Mutating a minibinder against a TerB family protein

The target is a TerB family tellurite resistance protein from a Prolixibacteraceae bacterium.

Target sequence: MPQRDYLMQQLEEMGYFLASLIRRVLKLKDESREDEITEMLHELIQEKLSFDLNEAIVLDNDGFLELMKEHFQTEDHLEEMAELLMLTGKSIHPLSITRINYLDKALVLYNHLQETSQNFSFTRKDKIMEIRQLLGS

Starting binder sequence: MPLTPEERASRERARLLNAPVEPAEGETDEEGVVRVLVEVLREAMGFGDEEIERQAELYRKALAALQQ

Here is the predicted structure of the unmutated complex.
């Protein structure tokens, strides 16, 4: 009994955490403080999830996907993580290497979700197309 | 709490990758971006040539798309 309730609570807490990160990104963008986003994500993800986002984002794509699947157990969490990466990448200067890394890794997660989800998502398809256009791919 | 040597190295890599690249005299934007990328991936992270070239090509395409 307590084991099942604990697992459900942990899944809900992850959803709240990811949603809170998205809200923080949007707030910094609204305040024209985009240069603070990657450090904020790095600090909060290291604190909550104990992995280094700065190092994760430069992994090869298979390594990144496996790391994400270790930390994010549901499709909804992976989708929120992909959204977080896309929003952050779109806010980064075009001549920053990190912009491309964020957008490419968002695409890794969205493509994985499109290939493995039982339900087609038109919203996800639109996001994939937007990222591909930004990456020239 | 003081940063470990590994944490300091990771923060320096992130600083280099996050900052907008300023091309050196005579470099195009693409040349500057690829130079910094190759330096960080090879020297700081130990990536091999195949992965470095894959990422460099990703950057070349993205920069070309911005000029359209």
């Amino acid at each position: 009994m307590p084991q099942r309730d604990y697992l459900m609570q942990q899944l809900e807490e992850m959803g709240y955490f990811l949603a809170s990160l998205i809200r923080r990104v949007l707030k910094l963008k609204d305040e024209s403080r985009e240069d603070e986003i990657t450090e904020m994500l790095h600090e909060l993800i290291q604190e909550k999830l104990s992995f280094d986002l700065n190092e994760a984002i430069v992994l090869d794509n298979d390594g990144f996907l496996e790391l994400m699947k270790e930390h994010f157990q549901t499709e909804d969490h992976l989708e929120e993580m992909a959204e977080l990466l896309m929003l952050t990448g779109k806010s980064i200067h075009p001549l920053s290497i990190t912009r491309i890394n964020y957008l490419d890794k968002a695409l890794v997660l969205y493509n994985h979700l499109q290939e493995t989800s039982q339900n087609f998502s038109f919203t996800r398809k639109d996001k994939i197309m937007e990222i591909r256009q930004l990456l020239g791919s | 709490m003081p940063l470990t040597p590994e944490e300091r190295a990771s923060r320096e890599r992130a600083r280099l990758l996050n900052a907008p690249v300023e091309p050196a005299e005579g470099e195009t934007d693409e040349e500057g971006v690829v130079r910094v990328l190759v330096e960080v991936l090879r020297e700081a992270m130990g990536f091999g040539d195949e992965e470095i070239e894959r990422q460099a090509e990703l950057y070349r395409k993205a920069l070309a798309a911005l000029q359209q």

All structures and outcomes described here are computed predictions that have not been verified by measurement.

The first design changes binder leucine 63 to glutamine, and in the prediction it looks like a large step backward. Leu63, in the third helix, only grazes target Pro94 and Leu95, yet with glutamine the binder can no longer be placed reliably on the target. Such light contact hardly explains the loss, though leucine may support the binder's own fold. The starting design remains the running best.

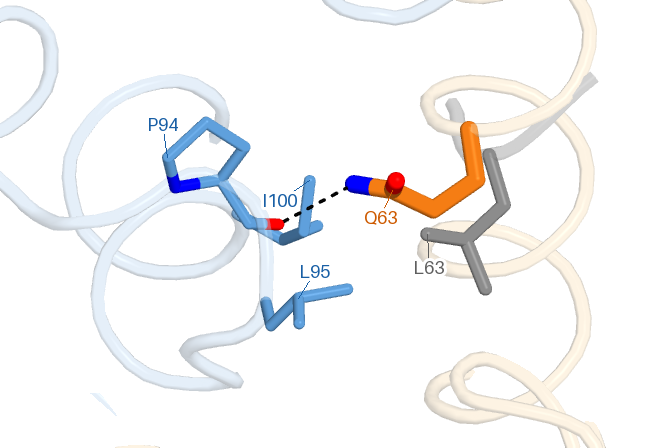
Leucine 63 to glutamine near target Pro94, Leu95 and Ile100, with the old side chain gray, the new one orange and target residues blue. Only one of the repeated predictions is pictured each time, with dashes for its possible hydrogen bonds; some don't hold up in repeat predictions, and the text doesn't count them.

Mutating leucine 17 to phenylalanine, in the binder's first helix, is predicted to strengthen binding. Leu17 rests against target Ile97, and its backbone hydrogen bonds to Ser96, Ile97 and Thr98. Phe17 keeps all of this and also reaches target Val58, so the larger ring probably covers more hydrophobic surface without disturbing the backbone. The mutation is carried forward.

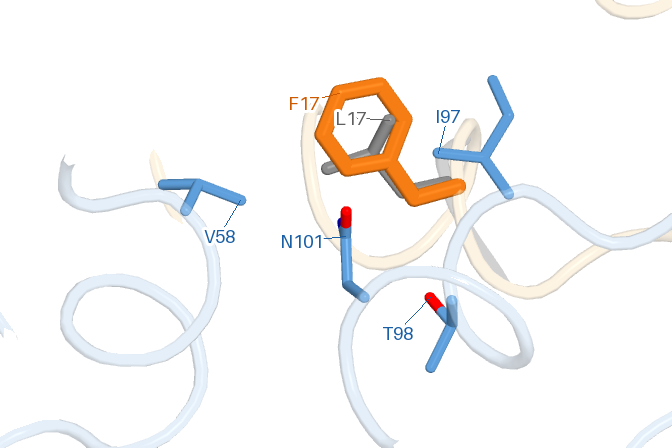
Leucine 17 to phenylalanine, with target Val58, Ile97, Thr98 and Asn101.

Glutamate 51 to serine, in the third helix, is classed as reducing predicted affinity. Neither side chain holds a lasting contact with the target, so the contacts leave this result unexplained. The running best keeps its glutamate.

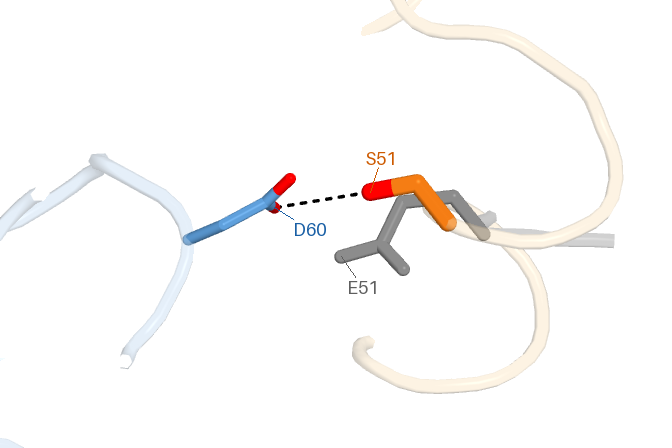
Glutamate 51 to serine, with target Asp60.

After alanine 19 to phenylalanine and lysine 61 to leucine together, the modelled interface is much less stable. Binder Ala19, in a loop, brushes target Leu95 and Ser96, while Lys61, in the third helix, brushes target Leu135 and Gly136. The double mutant has no dependable bound position, and either mutation could be responsible. Both are dropped.

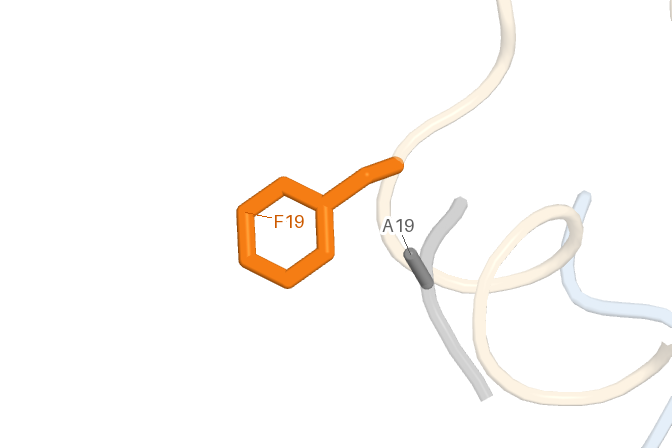
Alanine 19 to phenylalanine, overlaid on the earlier design's pose, with no target residue near enough to draw.

For leucine 58 to histidine, the prediction in short is worse binding. Leu58, in the third helix, lies against target Ile100 and Asp104. His58 stays against Asp104 and hydrogen bonds to it, but loses Ile100, and the backbones of binder Phe17 and Asn18 lose their hydrogen bonds to target Ser96. The new polar bond apparently does not repay these losses, and leucine stays.

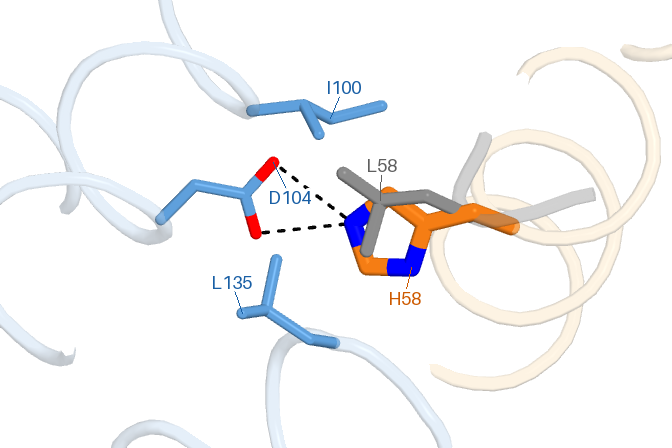
Leucine 58 to histidine, with target Ile100, Asp104 and Leu135.

According to the prediction, the glutamine 55 to arginine variant binds far better than the running best. Gln55, in the third helix, has no persistent partner on the target, whereas Arg55 hydrogen bonds to the backbone of target Val58 and Leu59. Arginine is long and its tip readily donates hydrogen bonds to carbonyl oxygens, which seems to outweigh the nearby positive charge of target Lys105. Arg55 joins Phe17 in the running best.

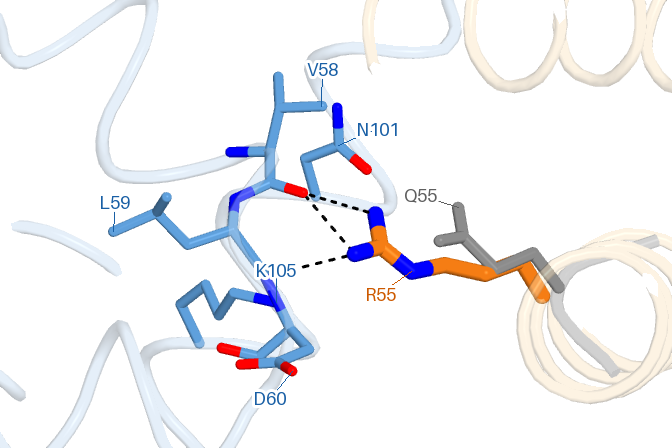
Glutamine 55 to arginine, with target Val58, Leu59, Asp60, Asn101 and Lys105.

The next design pairs glutamate 51 to serine with alanine 56 to valine, and it looks like an improvement in predicted binding. Both lie in the third helix. Glu51 now just reaches target Asp60, while Ser51, Ala56 and Val56 make no sustained target contact. Elsewhere, binder Asn18 settles against target Thr98, and Arg55 loses its bond to target Leu59. These shifts do not clearly explain the gain. Serine alone was unfavorable before Arg55 was present, and valine is not tested alone, so neither can take the credit. Both are carried forward.

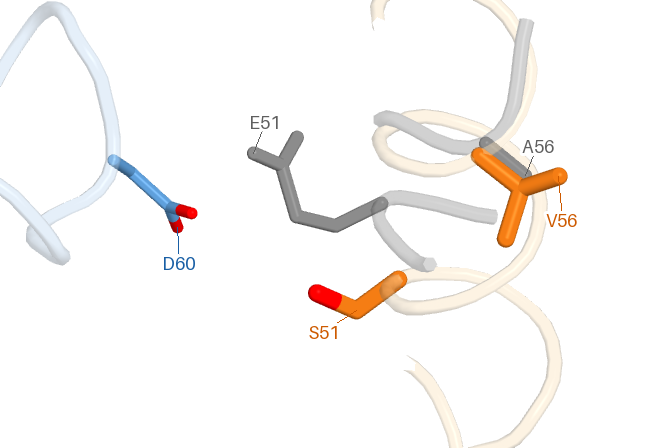
Glutamate 51 to serine and alanine 56 to valine, with target Asp60.

Leucine 37 to phenylalanine is computed to weaken binding greatly. Leu37, in the second helix, sits against target Ile97, and the mutant yields no convincing complex. The space here probably fits leucine but not a rigid aromatic ring, so Leu37 is kept.

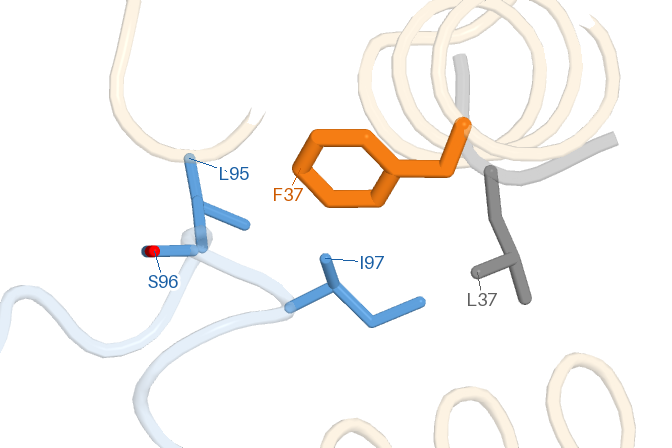
Leucine 37 to phenylalanine, with target Leu95, Ser96 and Ile97.

Serine 51 to valine with tyrosine 59 to phenylalanine is classed as sharply reducing predicted affinity. Position 51 has no regular target contact either way. In the third helix, Phe59 retains the tyrosine's contacts with target Ile97 and Ile100 but lacks the hydroxyl that bonds to Asn101, while binder Arg55 regains its bond to target Leu59. The missing hydroxyl is a plausible cause, although valine, a poor helix former, may contribute. Neither mutation is kept.

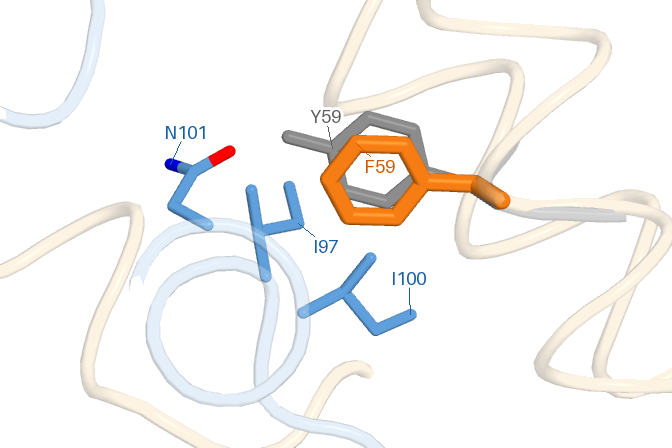
Tyrosine 59 to phenylalanine, with target Ile97, Ile100 and Asn101.

With methionine 45 to phenylalanine and leucine 66 to tyrosine, the interface is expected to be far less stable. Position 45, in the second helix, still meets target Val58, and position 66, in the third, still meets target Pro94. Binder Phe17 gains contact with target Thr98, and Tyr59 bonds to the backbone of target Ile97. However, hydrogen bonds disappear from binder Ser10 to target Glu55, and from binder Phe17 and Asn18 to Thr98. The added bulk may shift how the first helix sits. The pair is discarded.

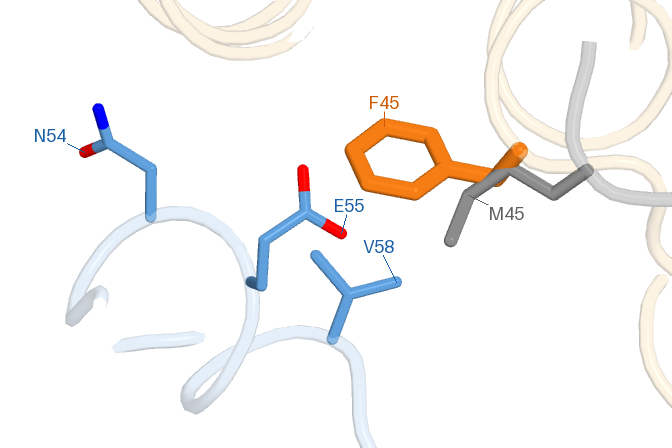
Methionine 45 to phenylalanine in the double mutant, with target Asn54, Glu55 and Val58.

For methionine 45 to phenylalanine alone, the short answer is much worse predicted binding. Both side chains touch target Val58, so the contacts do not explain the difference, though flexible methionine may fit where a ring cannot. This mutation is harmful even without Tyr66, and Met45 stays.

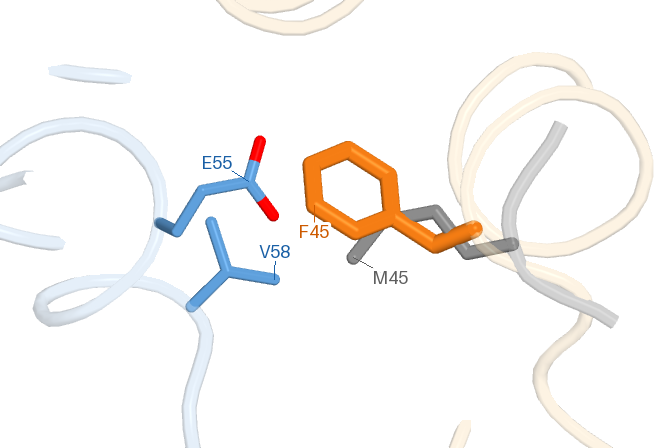
Methionine 45 to phenylalanine alone, with target Glu55 and Val58.

The alanine 14 to tyrosine variant, according to the prediction, binds far worse than the running best. Ala14, in the first helix, tucks against target Asn54, and with tyrosine the binder's placement becomes uncertain. A site suited to a methyl group probably cannot hold so large a ring. Alanine is retained.

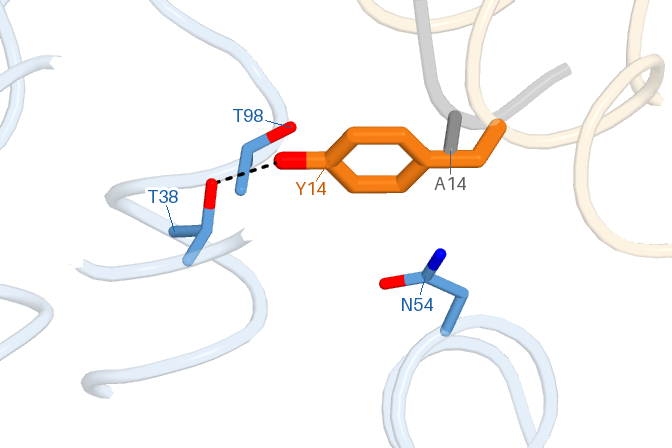
Alanine 14 to tyrosine, with target Thr38, Asn54 and Thr98.

Arginine 55 to leucine looks like a major setback for modelled binding. Binder Arg55 both leans on target Val58 and hydrogen bonds to its backbone, whereas the mutant has no well-defined bound arrangement. Leucine's side chain cannot donate that bond, and the shorter glutamine did not form it, suggesting that both reach and polarity matter. Arg55 remains.

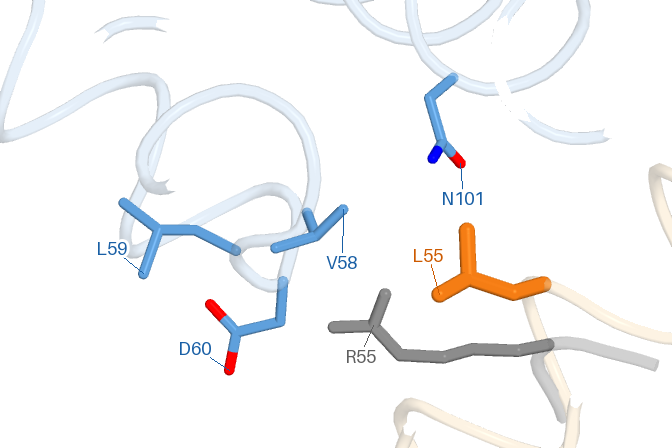
Arginine 55 to leucine, with target Val58, Leu59, Asp60 and Asn101.

Valine 36 to serine is predicted to weaken binding severely. Val36, in the second helix, presses against target Ile97, and the serine mutant cannot be positioned with confidence. A small polar side chain presumably leaves a gap in the hydrophobic cover around Ile97. The mutation is dropped.

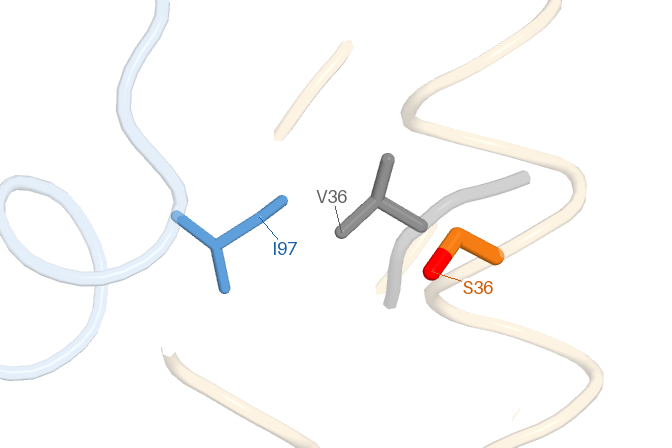
Valine 36 to serine, with target Ile97.

Glycine 32 to alanine with leucine 66 to tyrosine is classed as strongly reducing expected affinity. Gly32, in the second helix, makes no stable target contact, while binder Leu66 rests on target Pro94. No reliable complex emerges for the mutant. Tyr66 now appears in two unfavorable designs but never alone, so its own effect is unresolved. The running best is unchanged.

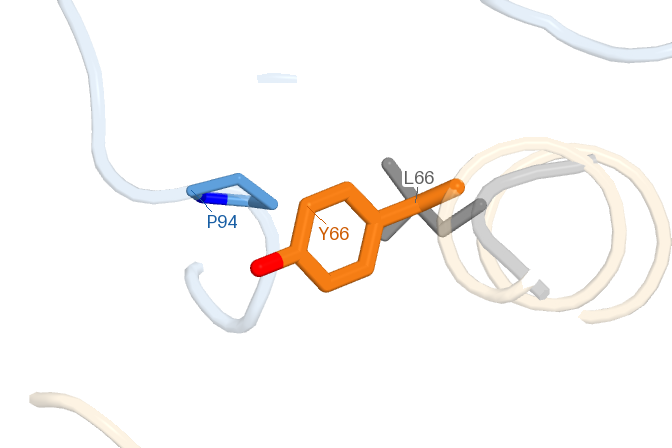
Leucine 66 to tyrosine, with target Pro94.

After alanine 14 to serine, the computed interface is much less stable. Ser14 keeps alanine's contact with target Asn54 and adds a hydrogen bond to it, but binder Asn18 no longer nestles against target Thr98. Together with the tyrosine result, this suggests that the position prefers a side chain that is both small and nonpolar. Ala14 stays.

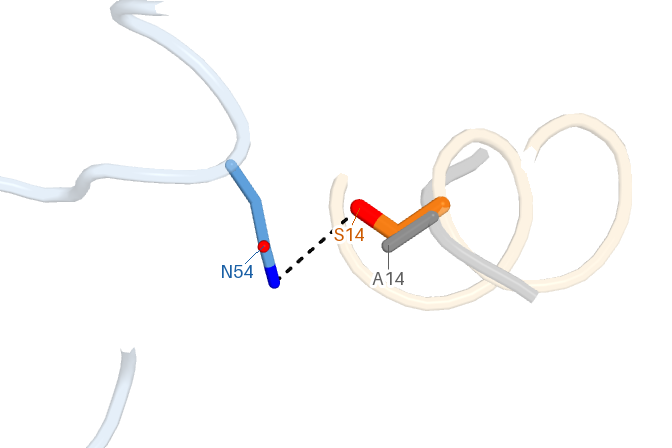
Alanine 14 to serine, with target Asn54.

The best design overall is the seventh, which carries leucine 17 to phenylalanine, glutamate 51 to serine, glutamine 55 to arginine and alanine 56 to valine. It is predicted to bind far better than the start, with a confidently modelled interface.

Final binder sequence: MPLTPEERASRERARLFNAPVEPAEGETDEEGVVRVLVEVLREAMGFGDESIERRVELYRKALAALQQ

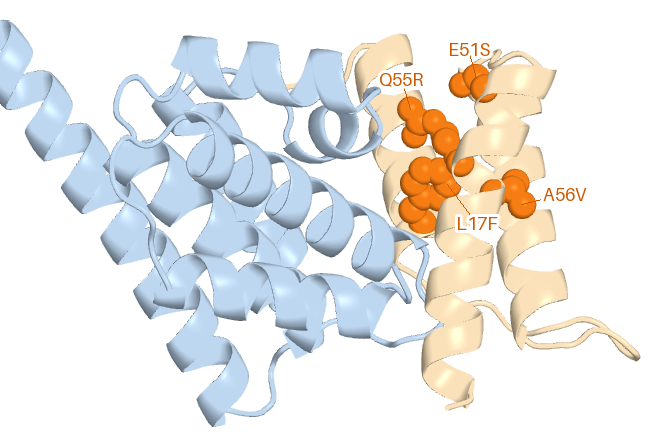
The whole final complex, with the target pale blue, the binder pale orange and the side chains that differ from the start as orange spheres.

The predictions favor a binder that surrounds target Ile97 with fitted hydrophobic side chains: Phe17, which also reaches target Val58, the aliphatic Val36 and Leu37, and Tyr59, whose hydroxyl may help by bonding to target Asn101. They also favor small, nonpolar Ala14 against target Asn54, flexible Met45 against Val58, Leu58 against Ile100, and keeping Leu63 despite its slight contact.

Among polar contacts, they favor a long donor, Arg55, that reaches the backbone of target Val58. The best design also preserves the bonds from binder Ser10 and Arg13 to target Glu55, and from the backbone of binder Phe17, Asn18 and Val21 to target Leu95 through Thr98. The predictions disfavor aromatic bulk at binder positions 14, 37 and 45, leucine at 55, and polar replacements at 14, 36, 58 and 63, even where these add a hydrogen bond.